The target is a response regulatory domain-containing protein.

Target sequence: MKSVLLIEDDKLISSLVRFRLNKEGYHVTTVEDGIQGLDAIENGHHDLIITDVMIPYKNGIEIINHSKKINPKIPVIVLSSLGEEEATVIKAFEMGASDFIPKPFNPNELSVRVNRLLRH

Starting nanobody, numbered sequentially along the chain: EVQLVESGGGLVQPGGSLTLSCAASGFTFSSYDMAWYRQAPGKKRELVAYIDNDGGTLYMKSVKGRFTISRDNAKNSVYLQMNSLRAEDTAVYYCAAGAAGTYDYYWGQGTLVTVSS

Structure prediction before any mutation:
Amino acid sequence: MKSVLLIEDDKLISSLVRFRLNKEGYHVTTVEDGIQGLDAIENGHHDLIITDVMIPYKNGIEIINHSKKINPKIPVIVLSSLGEEEATVIKAFEMGASDFIPKPFNPNELSVRVNRLLRH
Amino acid sequence: EVQLVESGGGLVQPGGSLTLSCAASGFTFSSYDMAWYRQAPGKKRELVAYIDNDGGTLYMKSVKGRFTISRDNAKNSVYLQMNSLRAEDTAVYYCAAGAAGTYDYYWGQGTLVTVSS
Repeated sequence: MKSVLLIEDDKLISSLVRFRLNKEGYHVTTVEDGIQGLDAIENGHHDLIITDVMIPYKNGIEIINHSKKINPKIPVIVLSSLGEEEATVIKAFEMGASDFIPKPFNPNELSVRVNRLLRH
Repeated sequence: EVQLVESGGGLVQPGGSLTLSCAASGFTFSSYDMAWYRQAPGKKRELVAYIDNDGGTLYMKSVKGRFTISRDNAKNSVYLQMNSLRAEDTAVYYCAAGAAGTYDYYWGQGTLVTVSS
């Protein structure tokens, strides 16, 4: 069973992602801030990370940077609100993000992208 | 063409009820996940309720227990039953269907719900 780490402080969004990915057979660990996110990256084993850009204490760019130091091949998907995040989108890809998803988003398509990133 | 047409919005007193409907056409309705979003003036559009193609549901915390999303695949329709309405529920409510091949949604035009004395 593939394991996904979700770093998201919005409980509805985290519930939606967990709802959809659990239906696809993934195990989803959720944390609500960047400190918990870094701790989960260091102390857990996850096959993919989904992180909001704007999370408390540590932002998504810091999450990408730290996760790639520990596992350079780990896929990271970044979630963010439209319009505010253009420069951050560019920086996320420069730091090695695998995909960037603006909110609001279709969870079916999120699961398709997770499936592709985890297939080999 | 995908079309989503909302109806059932209006003015209602706090504590009252409304039922929103969304009629869908232009896609295989039973295969799509459906959602209700809302947008209050000056605020971002937010997910209110979600229903997958198998009938599984999810709600934002502030509406759980008060709102019920349902679907009728024979009528290509999704509904939002809104009970115990509050002033903070005032918004334009949008029906949404997950678009194939993108993170975006197909969107309806919206229906206004005003909760006021």

All structures and outcomes described here are computed predictions, and none comes from an experiment.

## Positions 33 and 101

What does D33L+G101H do to the starting design?

It ranks far worse, so the starting design remains the template. Binder D33 forms a salt bridge with target R20 and a hydrogen bond to N108, neither of which a leucine side chain can make. That loss may matter, but the variant cannot be placed reliably, and G101H could also contribute.

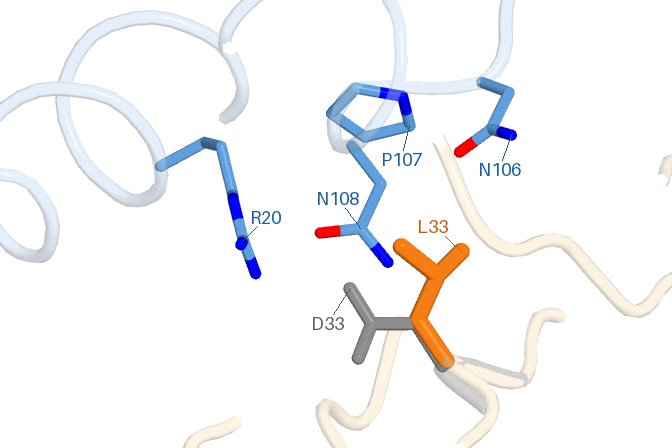
D33L near target R20, N106 and N108, with the old side chain gray, the new one orange and target residues blue. In every panel, a dashed line is a polar contact in that particular model; the discussion ignores those that don't recur across predictions.

## Positions 58 and 101

How does L58F+G101Y fare?

It is predicted to be neutral, and the template stays. In CDR2, the phenylalanine keeps leucine's contacts with target S15 and L16 while trading L12 for F19, and binder Y50 loses its own contact with F19. The new CDR3 tyrosine finds no consistent partner. Packing seems to be redistributed with little net gain.

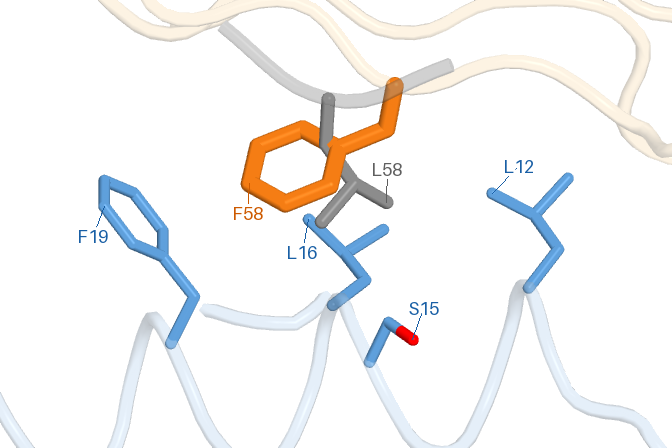
L58F beside target L12, S15, L16 and F19.

## Positions 58 and 103

What happens with L58I+Y103R?

This variant ranks worse and is set aside. In the template, binder Y103 lies against target I101, E109 and R113. An arginine there might be repelled by R113, or isoleucine might fit less well at 58, but the variant's placement is too uncertain to tell.

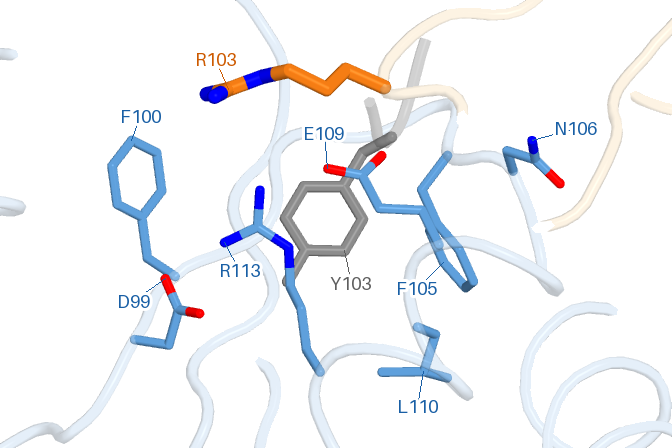
Y103R with target N106, E109 and R113 nearby.

## Positions 99 and 103

What is the effect of two glycines in CDR3, A99G+Y103G?

The pair is predicted to improve binding greatly and becomes the template. Both positions still hydrogen-bond through their backbones to target N106. The tyrosine's packing disappears, but G103 adds a backbone bond to target E109, binder T102 gains a hydrogen bond to target N106, and binder Y105 reaches target P107. Smaller residues may let the loop settle more closely, though neither edit can be credited alone.

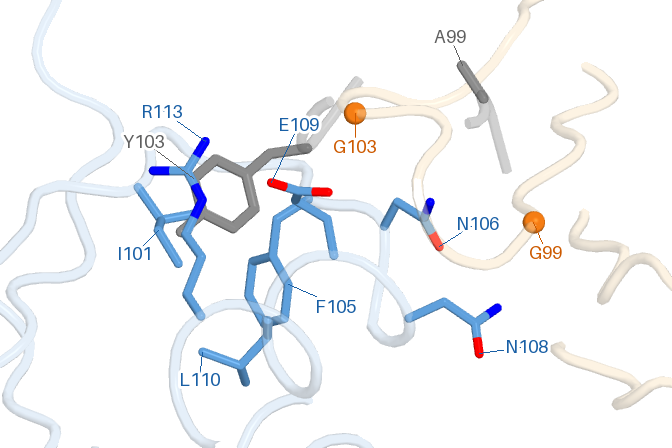
A99G+Y103G among target I101, N106, E109 and R113.

## Positions 100 and 104

How does A100P+D104Q compare with this template?

It ranks better, and both edits are kept. Each position only grazes the target, before and after. Binder G99 gains a backbone hydrogen bond to target N108, while the bonds just gained by T102 and G103 disappear, as does the salt bridge from binder D33 to target R20. These contacts do not clearly explain the gain. Proline may steady the loop, or glutamine may relieve repulsion from target E109.

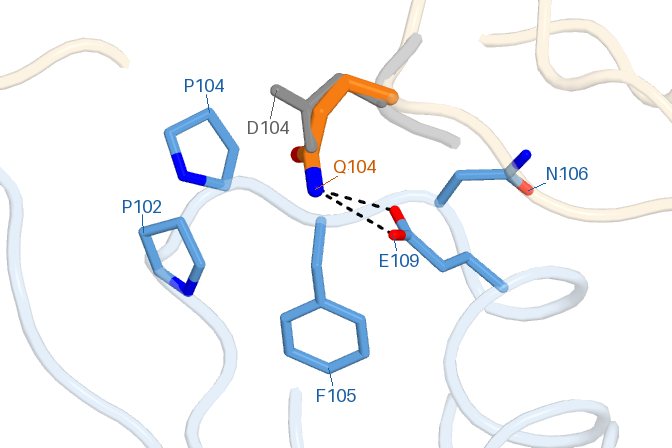
D104Q near target P102, P104, N106 and E109.

## Positions 33, 56 and 103

Where does D33N+G56A+G103A land?

It ranks far worse and is dropped. The edits remove the charge from binder D33, which bonds to target N108, and add methyl groups to glycines near target F19 and N106. Alanine at 103 may restrict a useful backbone shape, but there is no dependable model of the complex to confirm this.

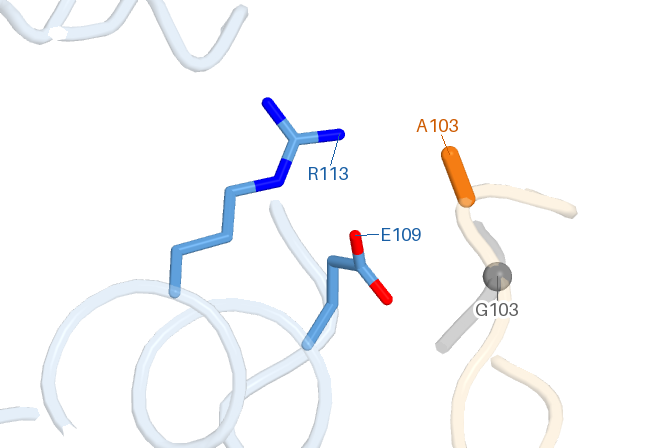
G103A beside target E109 and R113.

## Positions 56, 103 and 105

What follows from G56R+G103N+Y105S?

The combination is predicted to impair binding severely, leaving the template unchanged. The nanobody shifts: R56 meets target F19, N103 bonds to target R113, and S105 bonds to target N106, N108 and E109. However, the tyrosine's packing against target F105 and P107 is lost, along with backbone bonds from binder G98 and G99. The new contacts apparently cannot make up for this.

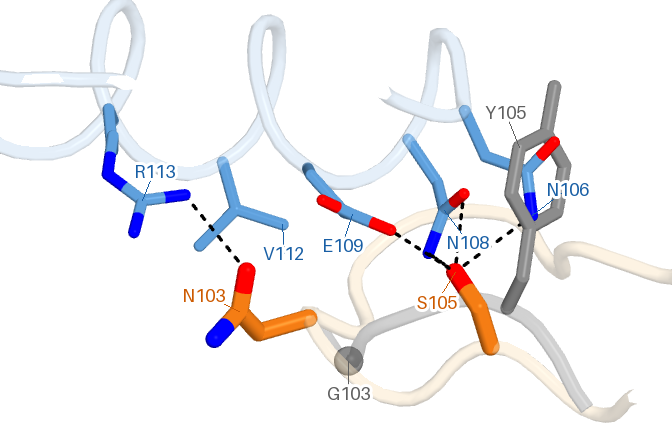
G103N+Y105S near target N106, N108, E109 and R113, with the old binder overlaid on the new pose.

## Positions 98 and 102

How does the design respond to G98L+T102P?

It ranks far worse, and the pair is discarded. Binder 98 swaps its backbone bond to target N108 for packing against N106, while binder 102 moves from target V112 to E109. The backbone bond to target N106 passes from binder G103 to Q104. Proline may constrain the loop unfavorably, although the contacts do not single out either edit.

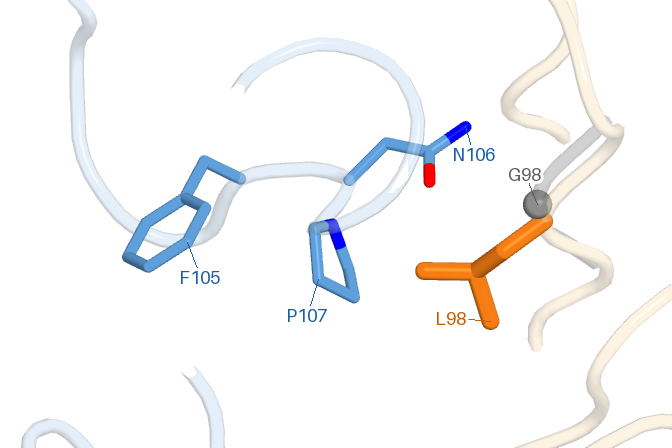
G98L next to target F105, N106 and P107.

## Positions 50 and 100

What does Y50M+P100Q bring?

It is predicted to be strongly deleterious and is not kept. Binder Y50 spans target L16 and P107, a role that may suit a broad ring better than flexible methionine. Removing proline could also loosen CDR3. Both ideas are tentative because the variant has no reliable binding position.

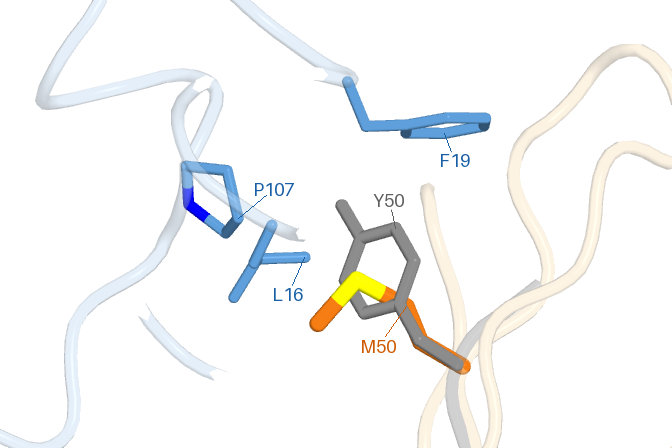
Y50M overlaid on the template's pose, with target L16, F19 and P107.

## Positions 98 and 101

What about G98I+G101L?

This pair ranks far worse, so the template holds. Binder G98 bonds through its backbone to target N108, and G101 skims the surface around target E109 and V112. Bulky replacements might crowd the loop, but their contacts cannot be assigned with confidence.

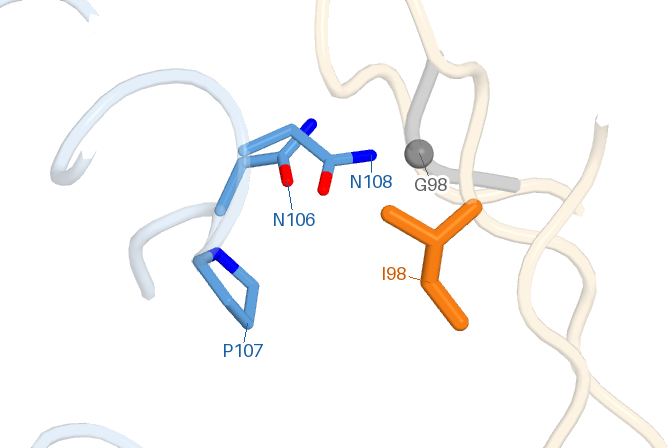
G98I near target N106, P107 and N108.

## Positions 98 and 103

And with a different partner, in G98I+G103H?

Again the edits are predicted to impair binding sharply, and neither is adopted. Both replaced glycines make backbone bonds, to target N108 and N106 respectively, and the variant's placement is unclear. Isoleucine, which branches close to the backbone, may be awkward at 98, though it is not tested alone.

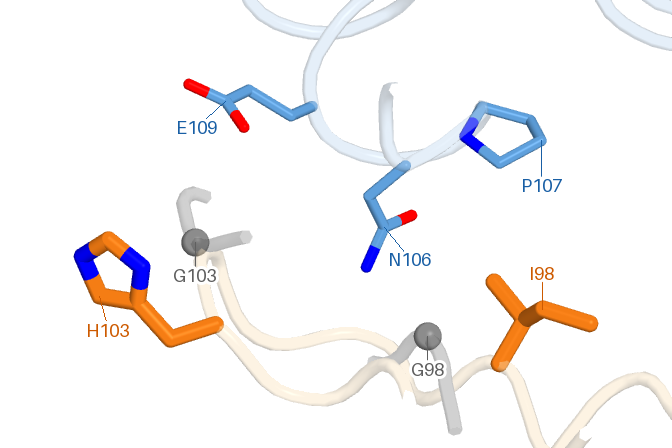
G98I+G103H with target N106, P107 and E109.

## Positions 98 and 105

How do two phenylalanines, G98F+Y105F, perform?

They rank about level with the template, which is retained. Binder F98 covers target N106 and P107 in place of the backbone bond to N108. Lacking a hydroxyl, binder F105 loses the hydrogen bond to the backbone of target F105, but rests against target P104, F105 and N106. Added packing may offset the lost bonds.

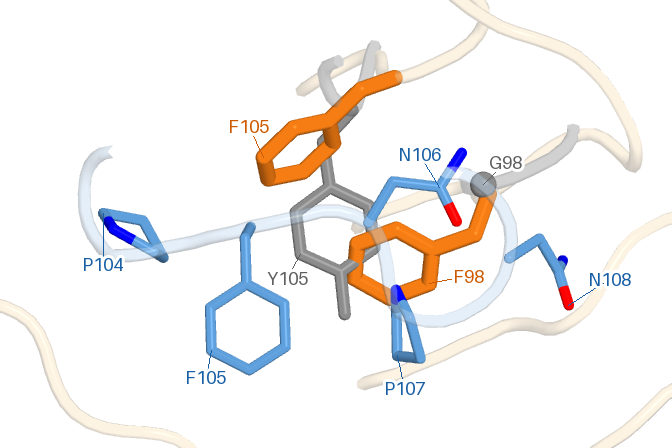
G98F+Y105F along target P104 to N108.

## Positions 101 and 104

What comes of G101Y+Q104P?

It ranks far worse and is left behind. Both original binder residues touch the target only lightly, and no trustworthy complex emerges to explain the drop. G101Y appears earlier in a neutral pair, so suspicion falls on proline's backbone constraint, although the loop has changed since then.

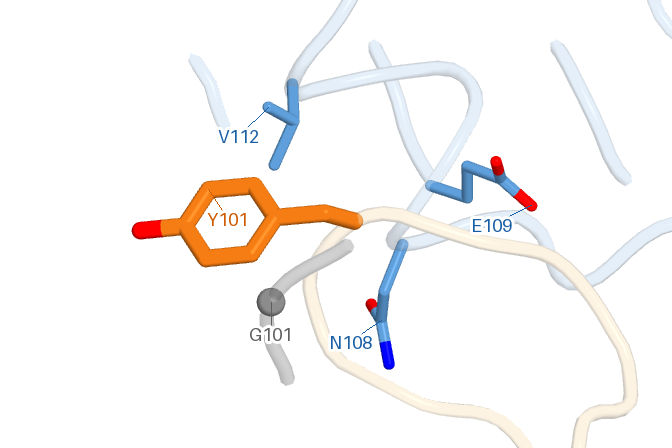
G101Y overlaid on the template's pose, near target N108, E109 and V112.

## Positions 56, 98 and 105

How does G56D+G98L+Y105F turn out?

It is predicted to be beneficial, and all three edits enter the template. Binder D56 sits against target F19, L98 against target N106, and F105 against target P104, F105 and N106. Binder Q104 takes over G103's backbone bond to target N106. Since G98L ranks far worse alongside T102P, the accompanying edits evidently matter, and no single edit can claim this gain.

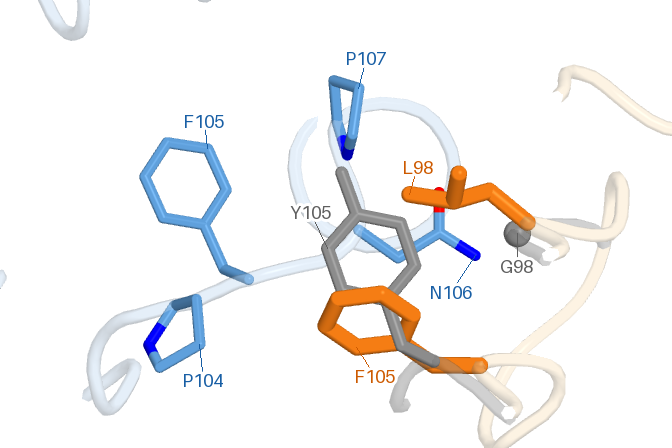
G98L+Y105F beside target P104, F105, N106 and P107.

## Positions 99 and 105

What if G99N+F105Y is applied next?

The variant ranks far worse, and the template stands. Binder G99 makes backbone bonds to target N106 and N108, where asparagine may not fit. Tyrosine at 105 is tolerated in earlier templates, which points toward G99N, but those lack L98 and this complex is too uncertain to settle the question.

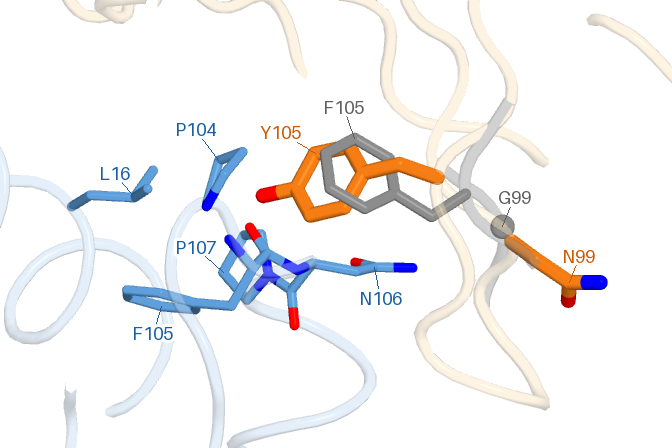
G99N+F105Y overlaid on the template's pose, with target L16 and P104 to P107.

## Positions 50, 98 and 105

What do the polar replacements Y50Q+L98S+F105E do?

They are predicted to be highly deleterious and are not carried forward. The original side chains together cover target L16, F19 and P104 to P107. Polar groups probably suit this largely nonpolar surface poorly, though the variant yields no reliable arrangement to inspect.

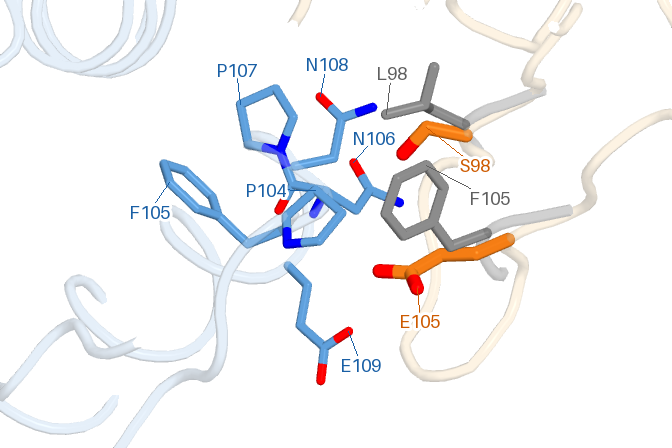
L98S+F105E overlaid on the template's pose, along target P104 to E109.

## The resulting design

Which design ranks best overall?

It carries G56D+G98L+A99G+A100P+Y103G+D104Q+Y105F, ranks far better than the start, and has a confidently predicted interface.

Final sequence: EVQLVESGGGLVQPGGSLTLSCAASGFTFSSYDMAWYRQAPGKKRELVAYIDNDGDTLYMKSVKGRFTISRDNAKNSVYLQMNSLRAEDTAVYYCAALGPGTGQFYWGQGTLVTVSS

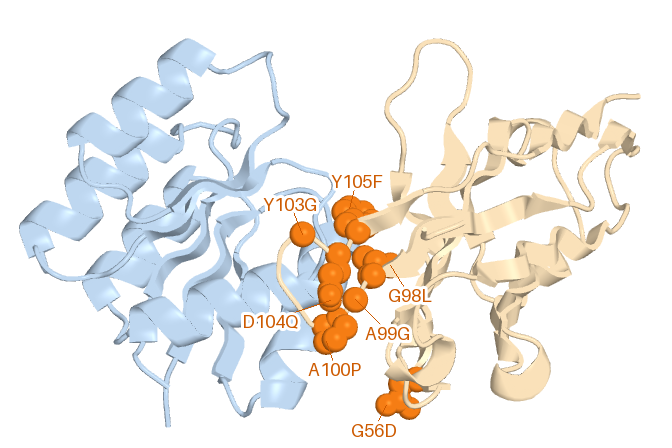
The whole complex, with the target pale blue, the binder pale orange and side chains that differ from the start as orange spheres.

What does this target want from a binder?

The predictions favor hydrophobic cover over two patches. Binder L47, Y50, L58 and M60 meet the target helix bearing L12, L16 and F19, while binder Y37, L98, F105 and W107 cover the target loop from P104 to N106. Aromatic rings at binder 50 and 105 persist in every template. Acidic binder D52 and D54 pair with target K23, D56 adjoins target F19, and D33 hydrogen-bonds to target N108.

In CDR3, the predictions favor a backbone able to bond to target N106 and N108, here through binder G99 and Q104, in a loop that also has P100 and G103. They disfavor variants with larger residues at binder 99 or 103, isoleucine at 98, proline at 102 or 104, nonaromatic residues at 50 or 105, or a replacement for D33. Each of these preferences is inferred from edits made in combination.